Q: What is the starting design, and how does it sit on its target?

A: It is an antibody Fv facing a Costars family protein from flowering plants (Mesangiospermae), and it has no reliable placement on that protein. All structures and outcomes here are computed predictions of the interface, not measurements.

Q: Here are the sequences.

Target: MNVEEEVGKLKEEIQRLGQQQPDGSYKVKFGVLFNDDRCANIFEALVGTLRAAKKRKFVTYDGELLLQGVHDNVEITLLPPVVAAA

Starting Fv: VH: EVQLQESGAELMKPGASVKISCKATGYTFTKYYTEWIKQRPGHSLEWIGEIFPKLNDIYYNEKVKGKVTFTADASSNTAYMQLSSLTSEDSAVYYCARDSTVGVYWGQGTTLTVSS VL: DIELTQSPATLSVTPGDSVSLSCRASQSISNFLHWYQQKSHESPRLLIKYASESVSGIPSRFSGSGSGTDFTLSINSVETEDFGVYFCQQSLTLLLTFGGGTKLDIK

Predicted complex (target, then binder):
């Protein structure tokens, strides 16, 4: 599975587990993703997939070295599709 | 036990290329980023970049763009950093490290000396 | 880029003294600040993670405090094995950056 497919699946899982915001974004806590059984079966290394998605500007969250148990409450924001840029 | 073993010291001439290896044991190599860090004598640590082996997801520090190339071999649990067009500014100790949700592990360092 | 400024550059102490080392960030990094010790000819060793979290195998005389922009590493009753260089490092965002270091010398 290539990085584009993993990020695509990550978007779907954040939409499933997260709460949609008025601006069209979705928010979900790191701990919710990390502990979800379906995510555990899809992503071999969730933290790595999250960092790849952040580098590609599909998600945003504080930190690069998130720790299970310490950063479970860090909020992952799935950004809405980019509005057509000028 | 998590262990990162780097390749041995290198003495190189300007203009050459070198490939430094970092062999991982004691963990699932594909689940973690491998970080590369440079330390020139008497200087602080400088982050070079990272590779996520399973996805071949790579990030380079802008200051080293065009100088370094990261690769990884999942079958041997080994990450590689190639430096090209060597100059005396490349003389340093190079570390690999595991980026982790449960701590950070460092290789022993590879000393690179570039001299005429 | 987030700059980390460490002070003092060098600190000379007698074993048994208690010391504090400072790290200041150019912008808020919340608690995404880590402390390393590096002895001569060795790789860095993680001492404190996330500003104040203890690390397994690190003596309890090492402690960290602070958040935002101002961080402190404290060493209670310095031992001879503690002499070396101490670095702070931020992990809030890429590019990951290190401070310039504080050298802890014997007086």
């Amino acid at each position: 599975m290539n990085v584009e497919e993993e990020v695509g699946k990550l978007k779907e899982e954040i939409q499933r587990l997260g709460q949609q915001q008025p601006d069209g974004s979705y928010k979900v806590k790191f701990g919710v993703l990390f502990n979800d059984d379906r995510c555990a079966n899809i992503f071999e290394a969730l933290v790595g997939t999250l960092r790849a998605a952040k580098k590609r500007k599909f998600v945003t969250y504080d930190g690069e070295l998130l720790l299970q148990g310490v950063h479970d409450n860090v909020e992952i924001t799935l950004l809405p599709p980019v509005v057509a840029a000028a | 036990e998590v262990q990162l073993q780097e390749s041995g010291a290198e003495l190189m001439k300007p203009g050459a290329s070198v490939k430094i290896s970092c062999k991982a044991t004691g963990y699932t190599f594909t689940k973690y980023y491998t970080e590369w860090i440079k330390q020139r004598p008497g200087h602080s640590l400088e982050w070079i970049g990272e590779i996520f082996p399973k996805l071949n997801d790579i990030y380079y520090n802008e200051k080293v763009k065009g100088k370094v190339t990261f690769t990884a071999d999942a079958s041997s649990n080994t990450a590689y950093m190639q430096l090209s067009s060597l100059t005396s500014e490349d003389s340093a100790v190079y570390y690999c490290a595991r980026d982790s949700t449960v701590g950070v592990y460092w290789g022993q360092g590879t000393t690179l000396t570039v001299s005429s | 880029d987030i700059e980390l400024t460490q002070s003092p550059a060098t600190l000379s102490v007698t074993p048994g003294d208690s010391v504090s080392l400072s790290c200041r960030a150019s912008q808020s990094i919340s608690n995404f600040l880590h402390w390393y010790q590096q002895k001569s000819h060795e790789s860095p060793r993680l001492l404190i993670k996330y500003a104040s979290e203890s690390v397994s195998g690190i003596p309890s005389r090492f402690s960290g405090s602070g958040s935002g922009t101002d961080f402190t590493l404290s060493i209670n009753s310095v031992e001879t094995e503690d002499f070396g260089v101490y670095f702070c490092q931020q992990s809030l965002t890429l590019l990951l950056t290190f401070g310039g270091g504080t050298k802890l010398d014997i007086k």

How are residues named?

A: H: marks the heavy chain, L: the light chain, and unprefixed residues belong to the target. Numbering is sequential along each chain.

Q: What does the first step, H:Y33->R, H:F52->L and H:D57->S, do?

A: Computed binding goes down. CDR-H1 gains a positive charge, while CDR-H2 loses a ring and an acid. Neither version docks convincingly, so contacts cannot explain the drop. The starting design remains the current lead.

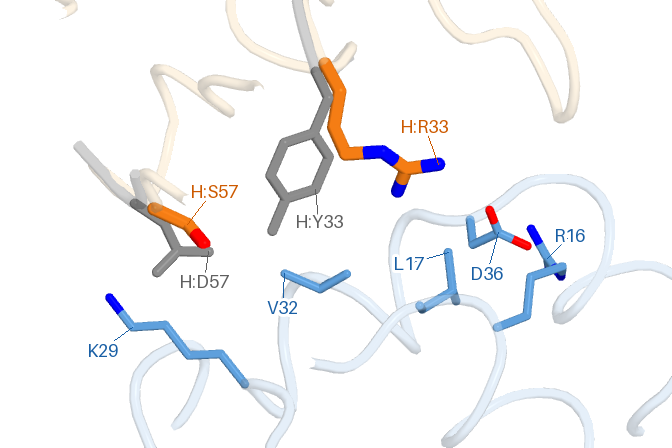
H:Y33->R and H:D57->S near target R16, K29 and D36, with the old binder laid onto the new pose (old side chains gray, new orange, target residues blue). These views use one predicted model apiece and draw its polar contacts as dashes; the description keeps to bonds found in a majority of the models.

Q: What about H:D57->F with L:Y50->H?

A: This pair sends computed binding down. An aromatic ring replaces the CDR-H2 acid and the CDR-L2 ring shrinks, but the placement stays uncertain.

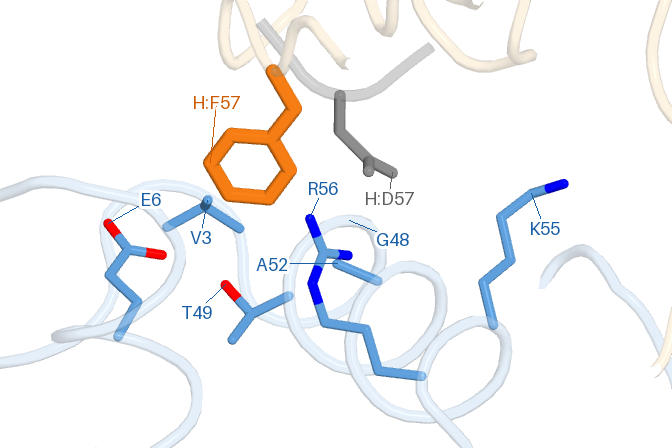
H:D57->F with target V3, A52, K55 and R56.

Q: And L:N31->R with L:S91->E?

A: Computed binding goes down. Adding a positive charge to CDR-L1 and a negative one to CDR-L3 yields no dependable pose.

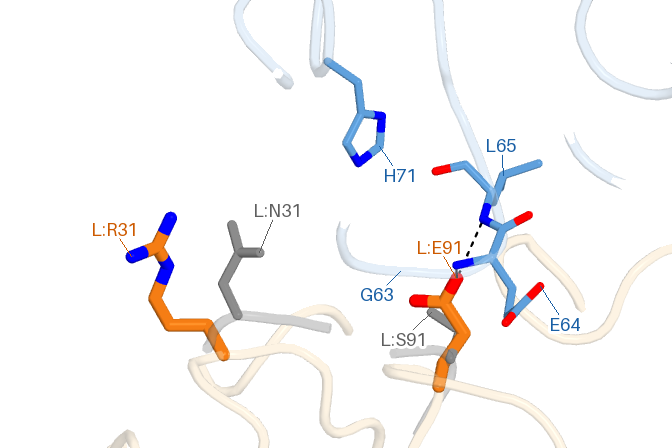
L:S91->E and L:N31->R with target G63, E64, L65 and H71.

Q: How does L:F32->Y fare alone?

A: It takes computed binding down. The replacement adds only a hydroxyl to a CDR-L1 ring, and without a trustworthy interface the cause is unclear.

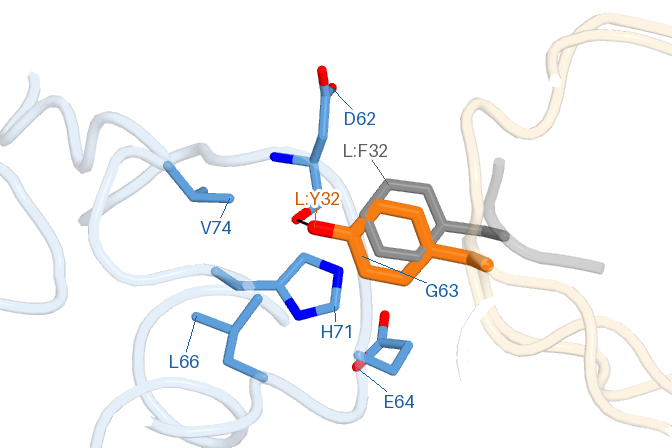
L:F32->Y with target D62, G63, L66 and H71.

Q: What comes of H:Y33->W and H:D57->W?

A: Computed binding goes down. Tryptophans offer broad surfaces for burial, yet these find no settled place on the target.

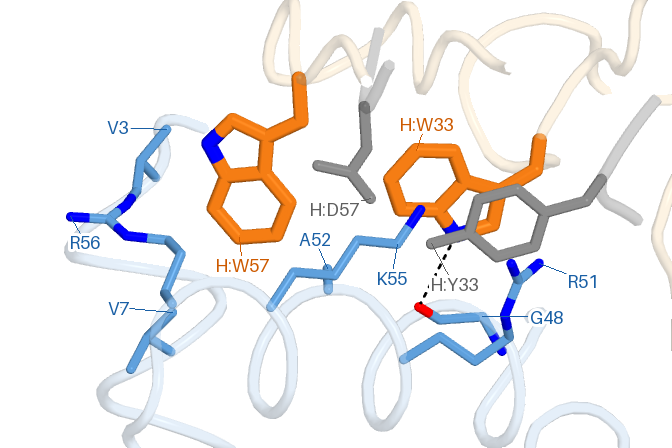
H:Y33->W and H:D57->W with target G48, R51, K55 and R56.

Q: What if H:F52->M accompanies L:Y50->H?

A: Down goes computed binding. A flexible chain replaces the CDR-H2 ring, histidine replaces the CDR-L2 tyrosine, and the docking remains unresolved.

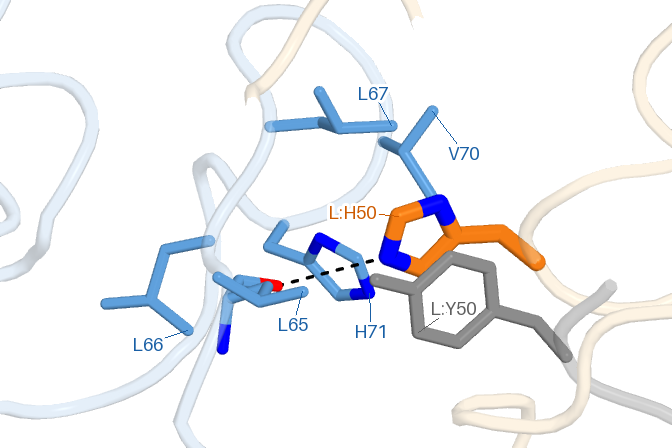
L:Y50->H with target L65, L67 and H71.

Q: And H:L55->H, H:S100->F and L:T93->H?

A: With these, computed binding goes down. New rings in CDR-H2, CDR-H3 and CDR-L3 establish no reliable contacts, so the starting design still leads.

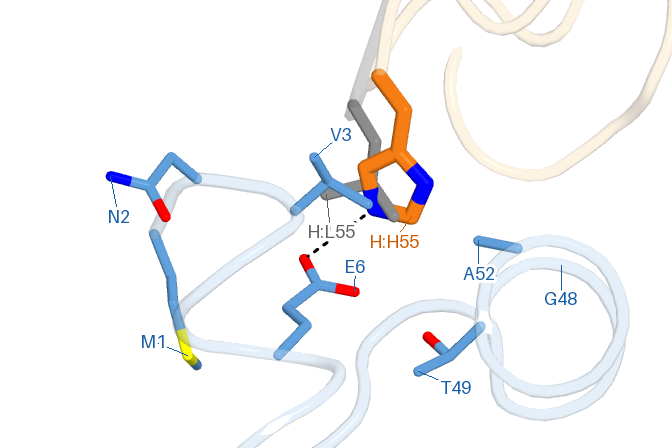
H:L55->H with target V3, E6 and T49.

Q: What does H:T101->P do?

A: Computed binding goes up, and this becomes the current lead. The Fv now has a credible pose, with the CDR-H3 proline nestled against V47 and the loop leucines L65, L66 and L67. Proline removes a hydroxyl and restricts the backbone, so it plausibly both suits this greasy patch and steadies the antibody loop.

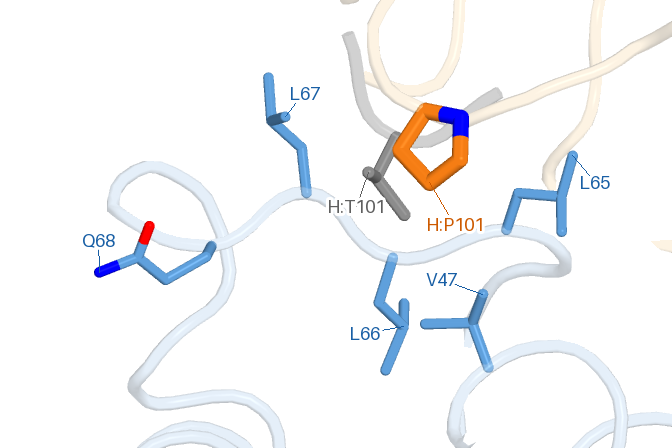
H:T101->P with target V47, L65, L66 and L67.

Q: Next, H:K31->E, H:F52->N and L:Y50->M?

A: Computed binding goes down sharply, and the pose is no longer reliable. In the current lead, H:K31 lies against E44, H:F52 covers G48, and L:Y50 hydrogen-bonds to the L65 backbone while touching L67 and H71. Glutamate may repel E44, asparagine offers less cover for the exposed helix surface at glycine, and methionine lacks the hydroxyl. Any of these could contribute.

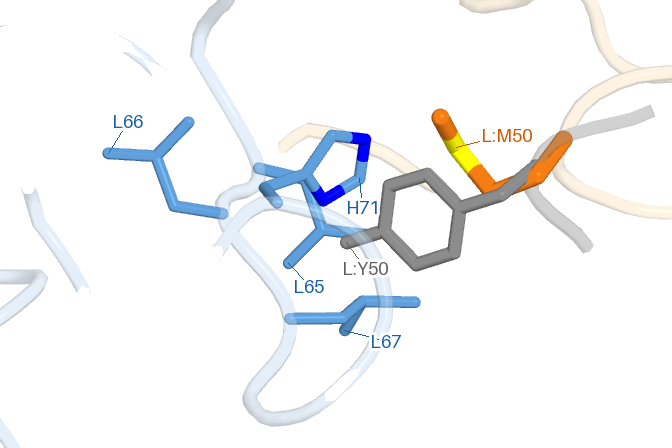
L:Y50->M with target L65, L67 and H71.

Q: How about H:Y59->W with L:F32->Y?

A: Computed binding goes down a long way. Beforehand, H:Y59 in CDR-H2 rests on K55, and L:F32 fits against D62, G63, L66 and H71. Afterward no placement is convincing. The added hydroxyl might be hard to accommodate against that loop, but this step cannot separate the replacements.

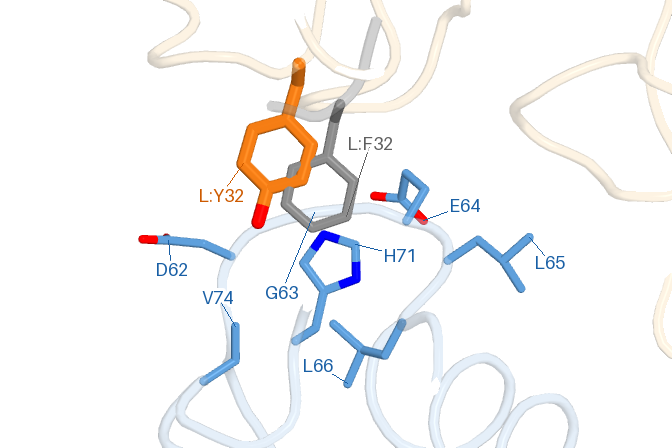
L:F32->Y with target D62, G63, L66 and H71.

Q: And L:E53->Q with L:L92->D?

A: The pair brings computed binding down. In CDR-L2, the glutamine only grazes V70, where the glutamate sits snugly. In CDR-L3, the aspartate keeps the backbone hydrogen bond to G63 but gives up leucine's contact with D62. Elsewhere, H:D57 leaves K55 and L:L94 loses its backbone hydrogen bond to E64. This general loosening may explain the drop.

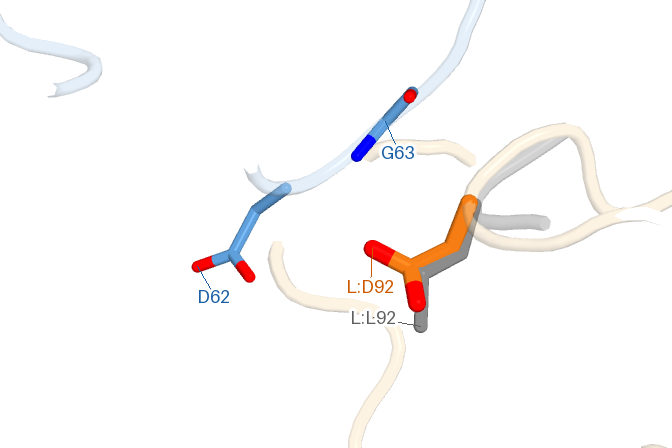
L:L92->D with target D62 and G63.

Q: What happens with H:K31->L, H:D99->N and L:S91->A?

A: Computed binding goes up, and all three are carried forward. H:L31 keeps the contact with E44 and extends to A45, a small nonpolar neighbor suited to leucine. H:N99 stays against L65, where a neutral amide may be easier to bury than an acid. H:Y33 also reaches L65, though it loses a hydrogen bond to K55. L:A91 merely brushes G63 and E64, without serine's backbone bond to E64. No replacement can be credited individually.

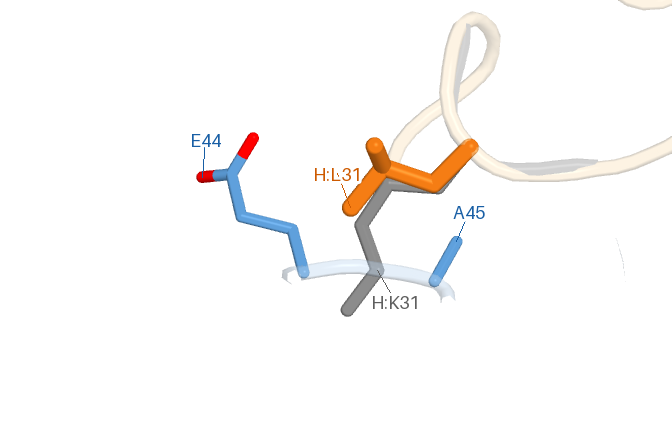
H:K31->L with target E44 and A45.

Q: What about L:L92->D by itself?

A: Computed binding goes up, so it joins the current lead. The contacts do not explain this: leucine's contact with D62 and backbone bond to G63 give way to faint touches on K54, D62, G63 and E64, and L:L94 loses its bond to E64. Attraction to K54 is one possibility. The earlier drop with this aspartate may reflect L:E53->Q or the different background.

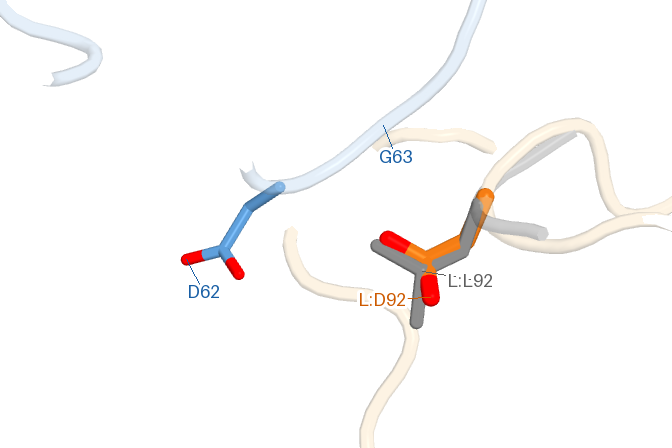
L:L92->D with target D62 and G63.

Q: And H:L55->F, L:Y50->F and L:T93->G?

A: Computed binding goes down steeply, and the docking becomes uncertain. H:L55 fits against helix residues V3 and E6, where a ring may be too bulky. Phenylalanine cannot make the hydrogen bond from L:Y50 to the L65 backbone. L:T93 only skims E64, but glycine could slacken CDR-L3. The blame cannot be divided.

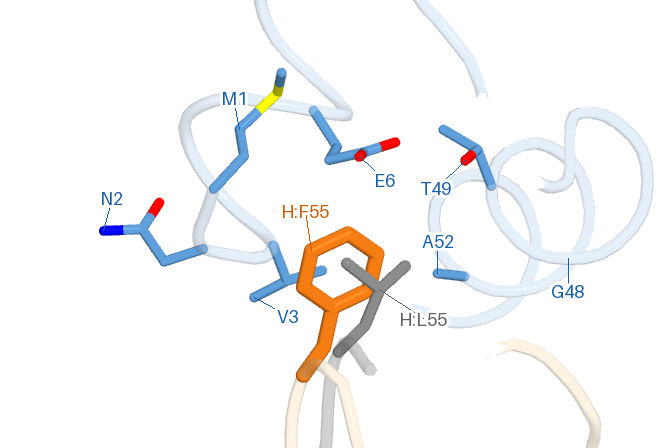
H:L55->F with target V3 and E6, the variant laid onto the earlier design's pose.

Q: What follows from H:Y59->W with L:L94->P?

A: Computed binding goes up, and both enter the current lead. Leucine at L:94 touches K55 and E64, while proline also reaches R51 and K54, perhaps by shaping CDR-L3 to the helix. The tryptophan meets K55 more lightly than tyrosine does. Backbone hydrogen bonds form from H:L55 to V3 and from L:A91 to E64, and H:D57 shifts from A52 to V3. The H:K54 salt bridge to E6 and the L:N31 hydrogen bond to H71 disappear. Credit stays with the pair, though tryptophan is evidently tolerated here.

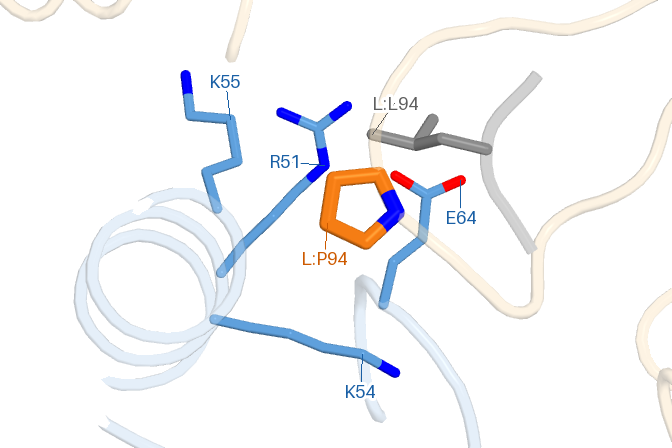
L:L94->P with target R51, K54, K55 and E64.

Q: How do H:Y33->E, H:N99->Y and L:P94->V fare?

A: They send computed binding far down. H:Y33 lies against G48 and R51 and hydrogen-bonds to the G48 and A52 backbones, all of which glutamate trades for a salt bridge to R51. H:Y99 still touches L65, but H:P101 no longer does. Valine swaps proline's broad contact for a backbone bond to E64, and CDR-H2 loses its hold on V3. L:Y50 regains its bond to L65 and contact with L67, yet the new interactions apparently cannot make up for the lost fit.

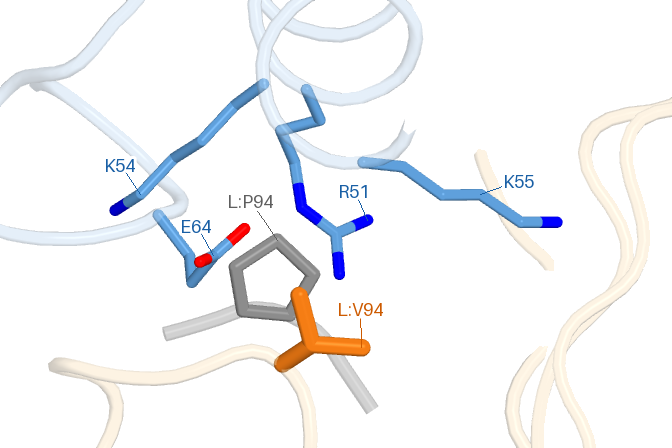
L:P94->V with target R51, K54, K55 and E64.

Q: What does L:F32->M do?

A: Computed binding stays about level, and the current lead keeps phenylalanine. The ring touches D62, G63 and H71, whereas methionine retains only G63. This suggests that the ring's extra contacts contribute little.

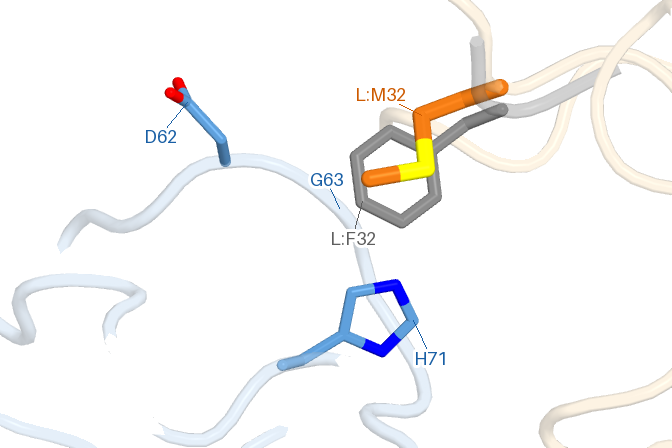
L:F32->M with target D62, G63 and H71.

Q: And H:V104->L with L:T93->D?

A: Computed binding goes up, and both are kept. Neither valine nor leucine at this CDR-H3 position has steady target contact. Threonine at L:93 grazes K54 and E64, and aspartate only E64. Elsewhere, H:E35 gains a salt bridge to R51, L:P94 gains a backbone hydrogen bond to R51, and close contact with E64 passes from L:P94 to L:A91. The benefit therefore looks indirect, perhaps a reseating of the loops.

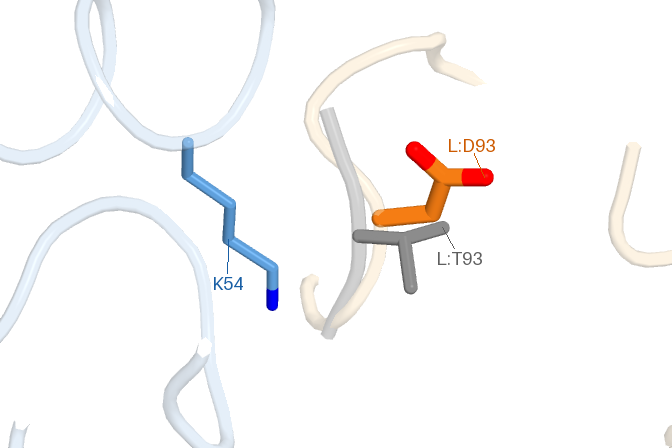
L:T93->D with target K54.

Q: Which design is best overall?

A: This last lead, with a confidently modelled interface and predicted binding far above the start. It carries H:K31->L, H:Y59->W, H:D99->N, H:T101->P, H:V104->L, L:S91->A, L:L92->D, L:T93->D and L:L94->P.

Final Fv: VH: EVQLQESGAELMKPGASVKISCKATGYTFTLYYTEWIKQRPGHSLEWIGEIFPKLNDIWYNEKVKGKVTFTADASSNTAYMQLSSLTSEDSAVYYCARNSPVGLYWGQGTTLTVSS VL: DIELTQSPATLSVTPGDSVSLSCRASQSISNFLHWYQQKSHESPRLLIKYASESVSGIPSRFSGSGSGTDFTLSINSVETEDFGVYFCQQADDPLLTFGGGTKLDIK

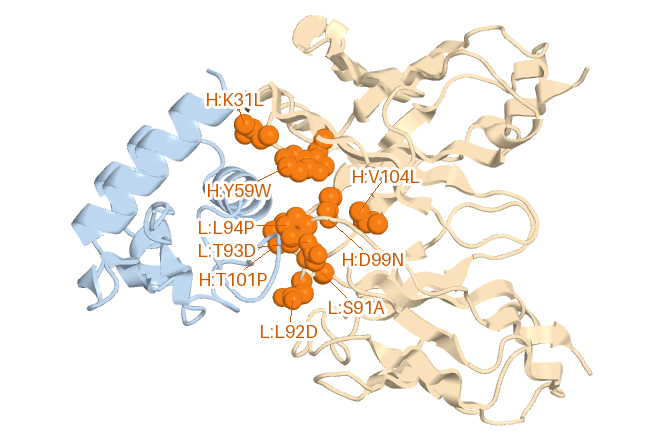
The whole final complex, with the target pale blue, the binder pale orange and side chains that differ from the start as orange spheres.

Q: What does this target want from a binder?

A: The predictions favor compact nonpolar side chains on the L65 to L67 loop, above all H:P101, supported by H:V102 and neutral H:N99.

On the basic helix, they favor acids combined with close-fitting rings. In the final model, H:E35 pairs with R51, H:E50 with R51 and K55, H:D57 with K55 and R56, and L:D92 with K54, despite its closeness to the like charge of D62. H:Y33 and H:F52 cover G48, H:W59 rests on K55 and R56, and L:P94 fits against R51, K54 and K55.

Around the edges, H:L31 covers E44 and A45, H:K54 forms a salt bridge with E44, H:L55 holds V3, L:A91 bonds to the E64 backbone, and L:Y50 meets H71. At L:32, phenylalanine or methionine serves.

The predictions disfavor tyrosine at L:32. More tentatively, since these replacements come only in groups, they argue against changing H:Y33, H:F52, H:L55, L:Y50 or L:P94, or placing an acid beside E44. Even by the basic helix, a new salt bridge is not expected to compensate for losing a close fit.